Engineer: The surface this nanobody is modelled to cover is a face of beta strands, bordered by loops and a short helix, on protein ApaG from Vibrio cholerae serotype O1.

The target sequence is: MDVSLPCIKIQVQTRYIEEQSNPEYQRFVFAYLITIKNLSSQTVQLMSRRWLITDADGKQTVVEGDGVVGEQPRIKANDEYTYSSGTALDTPVGVMQGQYLMIDEQGESFTVEIEPFRLAVPHVLN

The starting nanobody, a VHH of 122 residues, is: QVQLVESGGALVQPGGSLRLSCAASGFTVFTSDIRWYRQAPGKEREWVATILPFGMLIAYEDSVKGRFTISRDDARNTVYLQMNSLKPEDTAVYYCAKPESWLDPYPGKLSWGQGTQVTVSS

Predicted starting complex, target first:
């Protein structure tokens, strides 16, 4: 068991995108901006992602694939990488969580967990 | 057809300033995730800055925060990178890029410009 895994910190910001949403047709689009901070002493490379997305009806969707937004970035020691993406929900609230598969300088793989974060349409006063 | 054309690269002295342009055609920059990358000689290409669709967020790599500013002009369909307080380690070919889609699942490809050379030396 490898007990000396690289220290990676994940920050997530989200935003409801009204301009691409259509509540009449149960389409709620959210953006997420993810910052991956490499707090370790070595370069790491992000190889793949896996998302579990749960909407307000409890429907779960899994999204996975190589890289993020067309890239498998190498993140140098004490550096960071920021990217944006988004998803569409059938409900105005949902939760995302997931993981990245990364490799270290020796080519050994490790997983970075992304703690659950909420996607929600802001409170609207009409 | 998607095209990205960088311009504005030059030779500047340390502490100088330079503004790069990324002129886009075949798509609208306002609705796109547009990014700047750079590649120094003998090094891998690295991310520098991102501007998200609809003005949602702007993000920078740590070493350029406070010195570089990404912005866009929607009327000219162009993204800019204003680089201030330039250092020799900023020497690189600078590229702008966009993913095919910003929604996941994404198509796994970036569209790249040809790059513009920035050299910082006395």
């Amino acid at each position: 068991m490898d007990v000396s895994l690289p220290c990676i910190k994940i920050q997530v910001q989200t935003r409801y995108i009204e301009e691409q949403s259509n509540p009449e047709y149960q389409r709620f689009v959210f953006a997420y901006l993810i910052t991956i901070k490499n707090l370790s002493s070595q370069t790491v490379q992000l190889m793949s992602r896996r998302w579990l997305i749960t909407d307000a009806d409890g429907k779960q969707t899994v999204v996975e694939g190589d890289g993020v937004v067309g890239e498998q970035p190498r993140i140098k020691a004490n550096d960071e990488y920021t990217y944006s993406s988004g998803t569409a929900l059938d409900t105005p609230v949902g939760v995302m969580q997931g993981q990245y598969l990364m490799i270290d300088e020796q080519g050994e793989s490790f997983t970075v967990e992304i703690e659950p974060f909420r996607l929600a349409v802001p409170h609207v006063l009409n | 057809q998607v095209q990205l054309v960088e311009s504005g690269g030059a030779l500047v002295q340390p502490g100088g300033s330079l503004r790069l342009s990324c002129a886009a055609s075949g798509f609208t920059v306002f609705t796109s995730d547009i990014r700047w990358y750079r590649q120094a000689p003998g090094k891998e290409r690295e991310w520098v800055a991102t501007i998200l669709p609809f003005g949602m967020l702007i993000a920078y790599e740590d070493s350029v925060k406070g010195r570089f500013t990404i912005s866009r002009d929607d009327a000219r369909n162009t993204v800019y990178l204003q680089m201030n307080s330039l250092k020799p380690e900023d020497t690189a070919v600078y590229y702008c890029a966009k993913p095919e889609s910003w929604l996941d699942p994404y198509p796994g490809k970036l569209s790249w410009g040809q790059g513009t050379q920035v050299t910082v030396s006395s």

Analyst: Every structure and binding effect we discuss is computed, not measured. Numbering runs sequentially along each chain and follows no antibody scheme. Each variant is built on the best design so far, the incumbent.

Engineer: Suppose the starting binder acquires L57I+P105F, in its CDR2 and CDR3 loops. Which direction would binding move?

Analyst: The start has no reliable placement on the target, so neither Leu57 nor Pro105 has contacts to describe. Predicted binding goes nowhere and stays poor. The variant cannot be placed reliably either, and the start remains the incumbent.

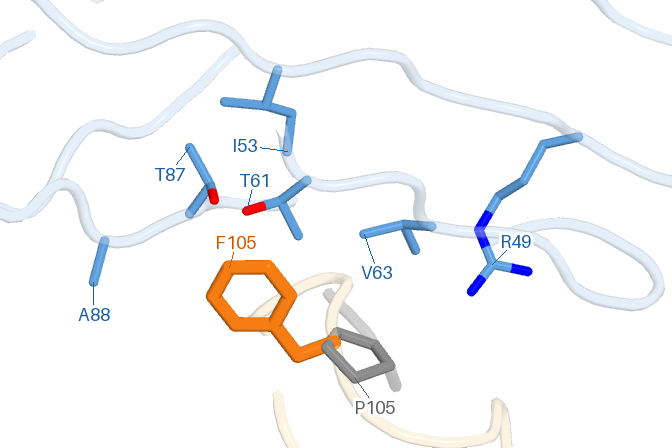
P105F is shown with the old side chain in gray, the new one in orange and target residues, including Arg49, Val63 and Thr87, in blue. In every panel, a dashed line is a polar contact in that particular model; the text counts only contacts that most of the models share.

Engineer: What happens to binding with D104T+G108Y, both in CDR3?

Analyst: No partners can be assigned to Asp104 or Gly108. Binding is predicted to stay put. Removing a charge and adding an aromatic ring leaves the docking just as uncertain.

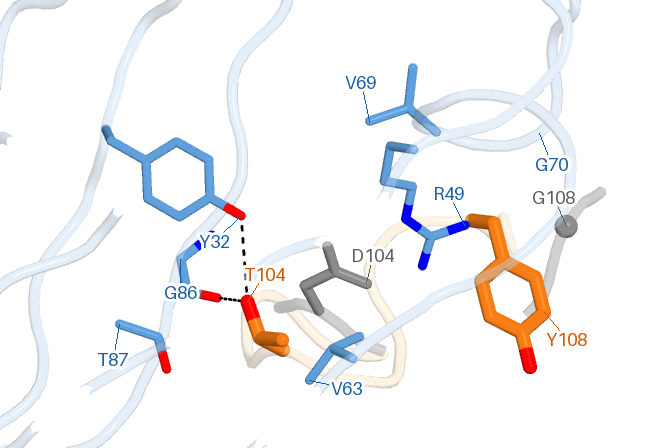
D104T+G108Y is shown with target residues including Tyr32, Arg49 and Val69.

Engineer: With G108T+L110S, late in CDR3, does the binder become less sticky?

Analyst: What Gly108 and Leu110 touch is unclear. No, predicted binding is equally weak, and the two small hydroxyl side chains bring no defined interface.

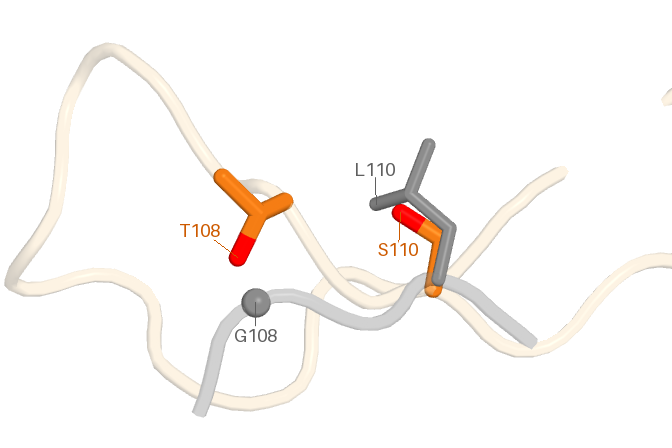
G108T+L110S is shown with the old binder laid onto the new pose and no target residue near enough to draw.

Engineer: If the incumbent takes Y106K in CDR3, which way does binding go?

Analyst: Tyr106 has no dependable contacts in this design. The prediction stays flat. With a flexible, positive side chain in place of the ring, the binder still has no settled position.

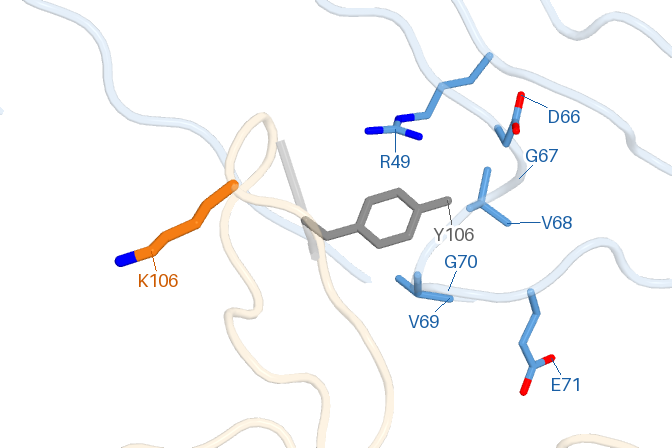
Y106K is shown with target Arg49 and the stretch from Asp66 to Glu71.

Engineer: What does Y106W+L110H do to binding?

Analyst: The surroundings of Tyr106 and Leu110 are uncertain. Binding is expected to remain poor. A larger ring at 106 and a more polar residue at 110 yield no trustworthy complex.

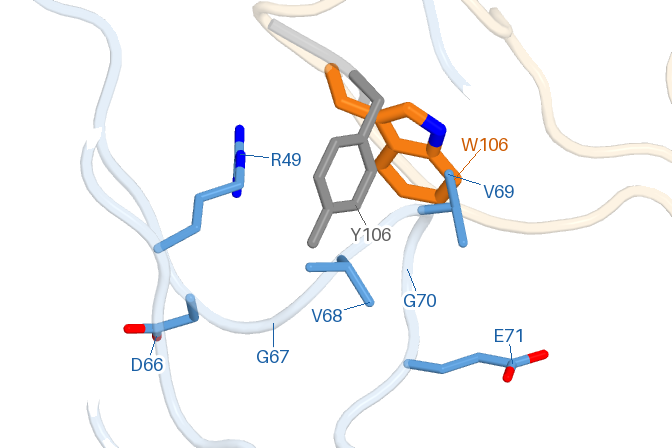
Y106W is shown with target residues including Arg49, Val69 and Gly70.

Engineer: Does F54Q+L110R, in CDR2 and CDR3, make the binder less sticky?

Analyst: I cannot name partners for Phe54 or Leu110. No, it is computed to bind just as poorly. Both hydrophobic side chains become polar, and the interface remains unresolved.

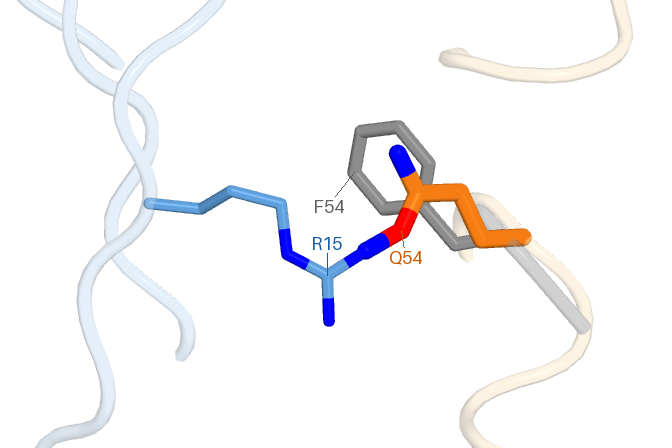
F54Q is shown with target Arg15, the old binder laid onto the new pose.

Engineer: Where would binding move with P105Y?

Analyst: Pro105 has no established neighbours on the target. Probably nowhere, according to the prediction. Tyrosine should free the backbone from proline's constraint, but no clear binding mode follows.

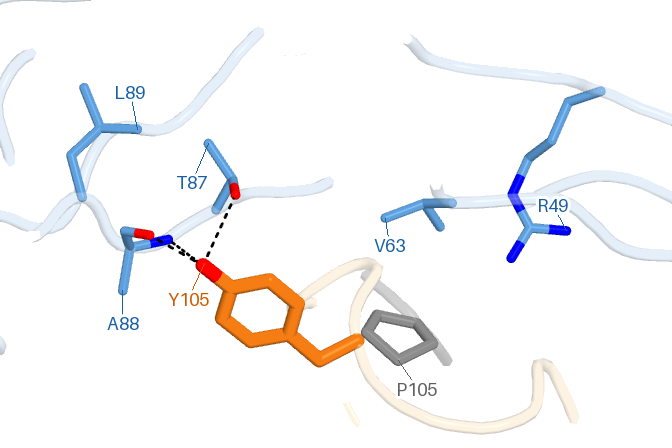
P105Y is shown with target residues including Arg49, Val63 and Thr87.

Engineer: What happens with L57I+P99I, which puts isoleucine in both CDR2 and CDR3?

Analyst: Leu57 and Pro99 cannot be located against the target. Predicted binding holds at the same low level, and the isoleucines cannot be located either.

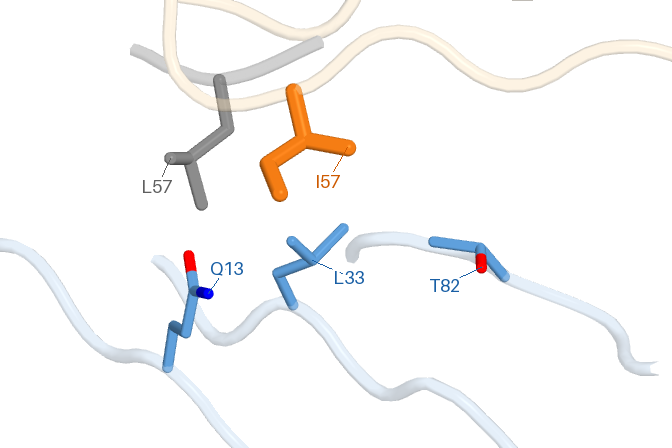
L57I is shown with target Gln13, Leu33 and Thr82.

Engineer: Is the binder less sticky with D33T in CDR1?

Analyst: The contacts of Asp33 are unknown. No, it is modelled as equally weak. Taking away this negative charge does not settle the binder's orientation.

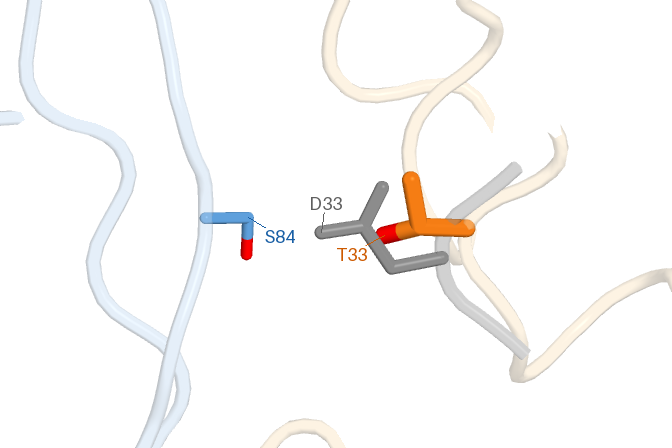
D33T is shown with target Ser84.

Engineer: Imagine the incumbent acquires Y106S. Which direction does binding take?

Analyst: Tyr106 still has no definite partner. Predicted binding is flat, with the docking in doubt. A tie between such poor designs says little about whether the ring matters.

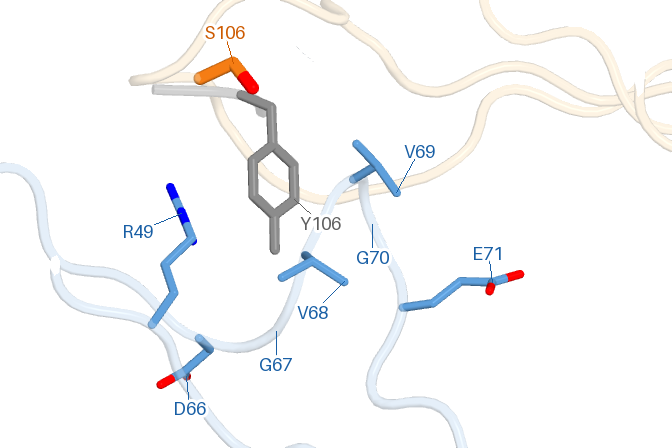
Y106S is shown with target residues including Arg49, Val69 and Glu71.

Engineer: What happens to binding with F30Y+M56L, in CDR1 and CDR2?

Analyst: Neither Phe30 nor Met56 has assignable contacts. Predicted binding goes up by a large margin, and this variant becomes the incumbent.

The binder now has a defined position. Its Leu56 rests against target Arg15 and Ala31 on the strands, while its Tyr30 just grazes target Glu19 in the helix. Leucine is branched and less flexible than methionine, which may suit the patch formed by alanine and the nonpolar stem of arginine. The changes arrive together, however, so neither can take the credit alone.

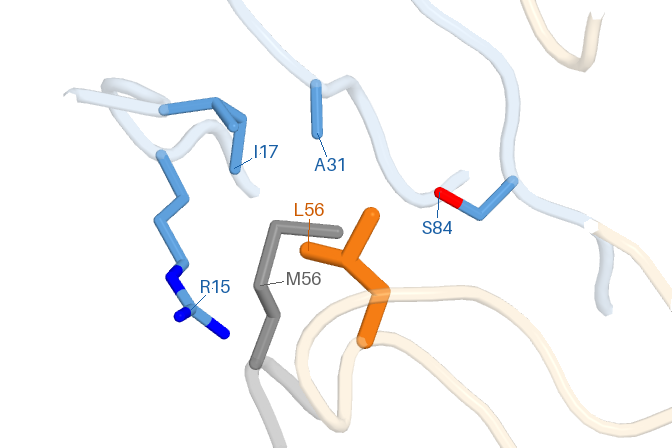
M56L is shown with target Arg15, Ile17, Ala31 and Ser84.

Engineer: With P99L in CDR3, does the binder become less sticky?

Analyst: Pro99 makes no lasting contact with the target. No, it is predicted to be about equally sticky, so the change is not kept.

Leu99 reaches target Val69, and binder Tyr30 and Trp102 gain hydrogen bonds to target Glu19 and the Ser84 backbone, respectively. Meanwhile binder Arg35, Leu52 and Leu57 lose their packing against target Val69, Ser84 and Thr82. The gains and losses may cancel.

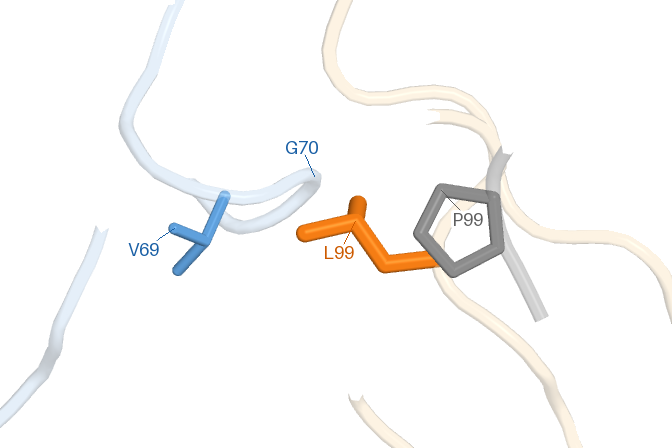
P99L is shown with target Val69 and Gly70.

Engineer: If the incumbent picks up L52S in CDR2, which way would binding move?

Analyst: Leu52 lies against target Ser84. Upward, the prediction says, and L52S is carried forward.

Ser52 only brushes Ser84, and binder Leu56 gains contact with target Leu33. A small polar side chain is plausibly a better neighbour for the target's hydroxyl than a bulky hydrophobic one, and it may give CDR2 room to settle on the strands.

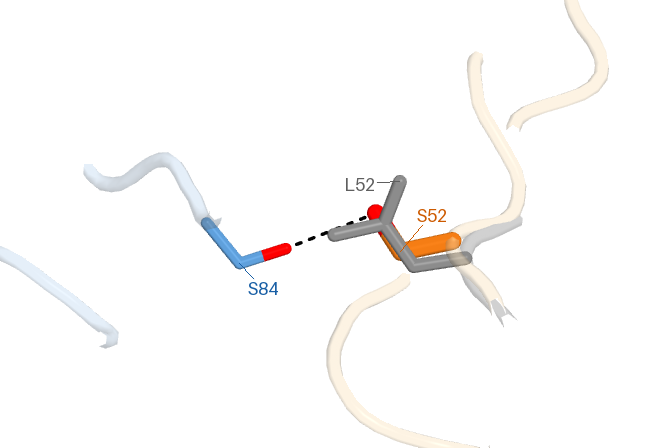
L52S is shown with target Ser84.

Engineer: What becomes of binding in the Y106V variant?

Analyst: In this incumbent, Tyr106 leans on the target loop at Val69 and Gly70. Binding is predicted to go down, so tyrosine stays.

Val106 has no persistent contact, and binder Asp104 loses its packing with target Val63, while some CDR2 contacts shift. Valine is probably too short to reach a loop where glycine leaves room for a flat ring. The earlier ties at 106 come from a design that likely has no stable interface to lose.

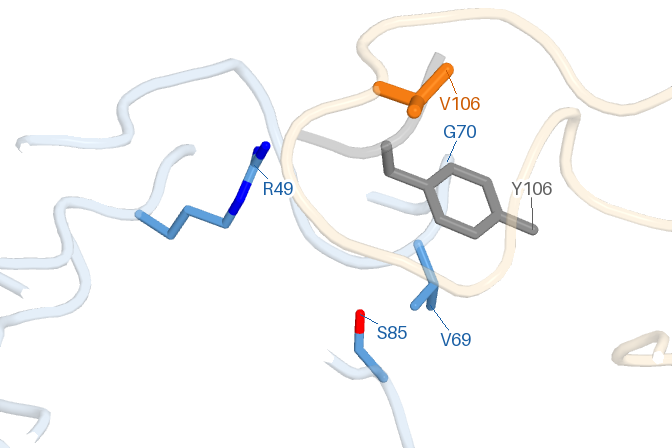
Y106V is shown with target Arg49, Val69, Gly70 and Ser85.

Engineer: Does L57G leave the binder less sticky?

Analyst: Leu57 lies along target Thr82, Tyr83 and Ser84. Yes, it is predicted to be less sticky, and the incumbent stands.

Gly57 keeps none of that packing. Binder Phe54, Trp102 and Pro105 also lose contact with target Glu19, Val29 and Val63, respectively. Gains elsewhere, including hydrogen bonds from binder Tyr30 and Trp102, apparently cannot make up for uncovering the strand. Glycine may loosen CDR2 as well.

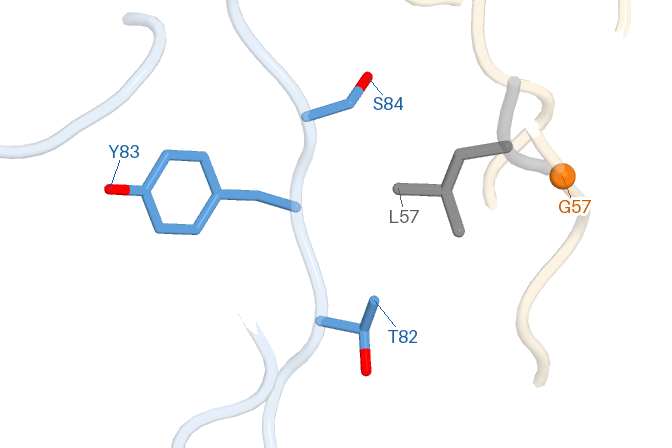
L57G is shown with target Thr82, Tyr83 and Ser84.

Engineer: Suppose the present incumbent, with Ser52, acquires P99L. Where would binding go?

Analyst: Pro99 again has no steady hold on the target. Predicted binding moves upward, and this variant is the new incumbent.

Leu99 meets target Val69, a natural hydrophobic pairing. Binder Tyr30 hydrogen-bonds to target Glu19, and binder Trp102 bonds to both the backbone and side chain of target Ser84, though it leaves Val29. The same change is neutral when the binder has Leu52, so the smaller Ser52 may let the interface accept it at less cost.

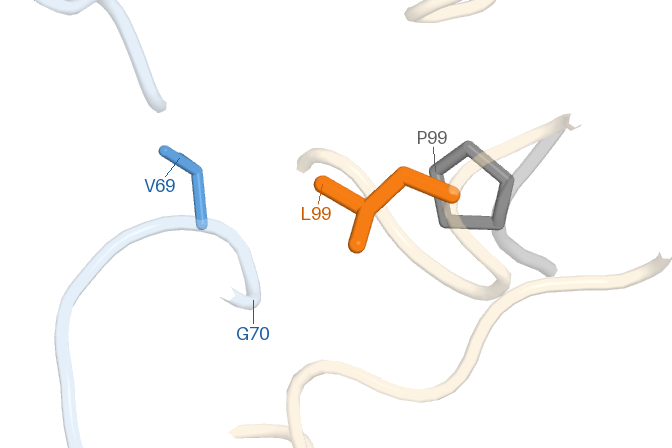
P99L is shown with target Val69 and Gly70.

Engineer: What happens to binding with T31D+I34M, both in CDR1?

Analyst: Thr31 skims target Gln20, and Ile34 has no regular target contact. Computed binding goes down slightly, so neither change is kept.

Asp31 still only skims Gln20, and Met34 stays off the target. Binder Leu57 gains packing with target Ser84, but binder Ser52 and Trp102 each lose a hydrogen bond to that serine, and Phe54 comes away from target Glu19. Those indirect losses may explain the dip, though I cannot say which change causes them.

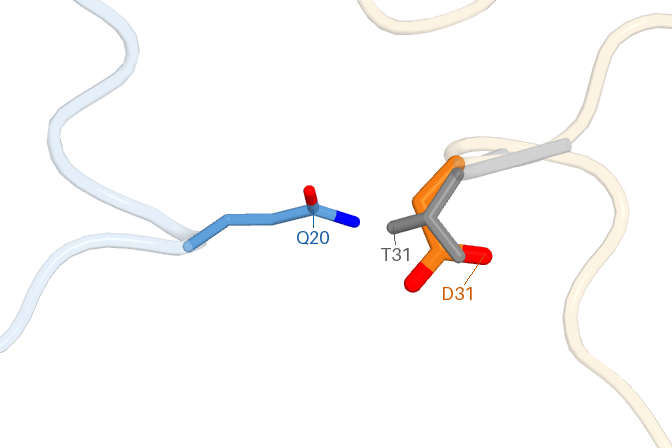
T31D is shown with target Gln20.

Engineer: With D104T on its own, is the binder less sticky?

Analyst: Asp104 forms a salt bridge with target Arg49, hydrogen-bonds to Tyr32 and Trp51, touches Val63 and pairs backbone to backbone with Gly86. No, it is predicted to be about as sticky, and the incumbent keeps aspartate.

Thr104 retains the Val63 and Gly86 contacts. It gives up the salt bridge and the bonds to Tyr32 and Trp51, but nestles against target Thr87 and adds hydrogen bonds there and to Gly86. Binder Tyr106 also reaches target Glu64 and Gly65. One polar network seems to substitute for another.

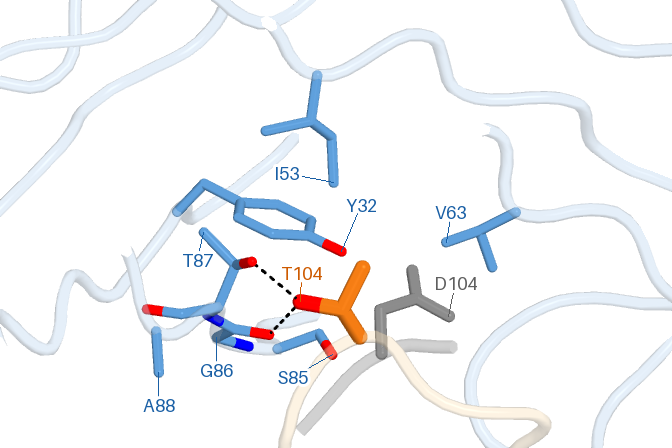
D104T is shown with target residues including Tyr32, Val63, Gly86 and Thr87.

Engineer: Which design comes out best overall?

Analyst: The one carrying F30Y+L52S+M56L+P99L. It is predicted to bind far better than the start, with a confidently modelled interface.

Its sequence is: QVQLVESGGALVQPGGSLRLSCAASGFTVYTSDIRWYRQAPGKEREWVATISPFGLLIAYEDSVKGRFTISRDDARNTVYLQMNSLKPEDTAVYYCAKLESWLDPYPGKLSWGQGTQVTVSS

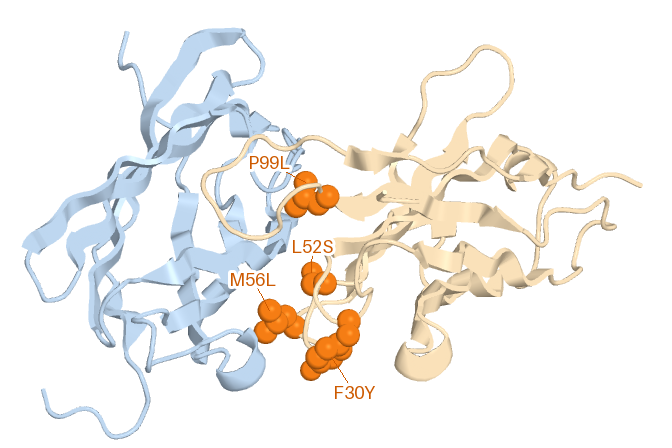
The whole final complex is shown with the target in pale blue, the binder in pale orange and the side chains that differ from the start as orange spheres.

Engineer: So what does this target want from a binder?

Analyst: On the strands, the predictions favor aliphatic side chains in CDR2, with Leu56 over target Arg15 and Ala31, and Leu57 over Thr82 and Tyr83. They favor a small polar residue at binder position 52, where serine ends up hydrogen-bonded to target Ser84. At the helix, binder Phe54 supplies packing and Tyr30 bonds to target Glu19, although Tyr30 and Leu56 are supported only as a pair.

At the target loop around Val69, they favor leucine at binder position 99, given Ser52, and a ring at 106. Binder Arg35 and Tyr37 provide a salt bridge and a hydrogen bond to target Glu71. In CDR3, Trp102 and Leu103 cover target Ser84 through Thr87, and position 104 accepts either aspartate or threonine as a hydrogen-bonding partner.

The predictions argue against stripping the side chain from binder position 57, shrinking 106 or keeping leucine's bulk at 52, and mildly against T31D+I34M. Binder Asp62 also sits near target Asp79, a possible repulsion that no variant tests.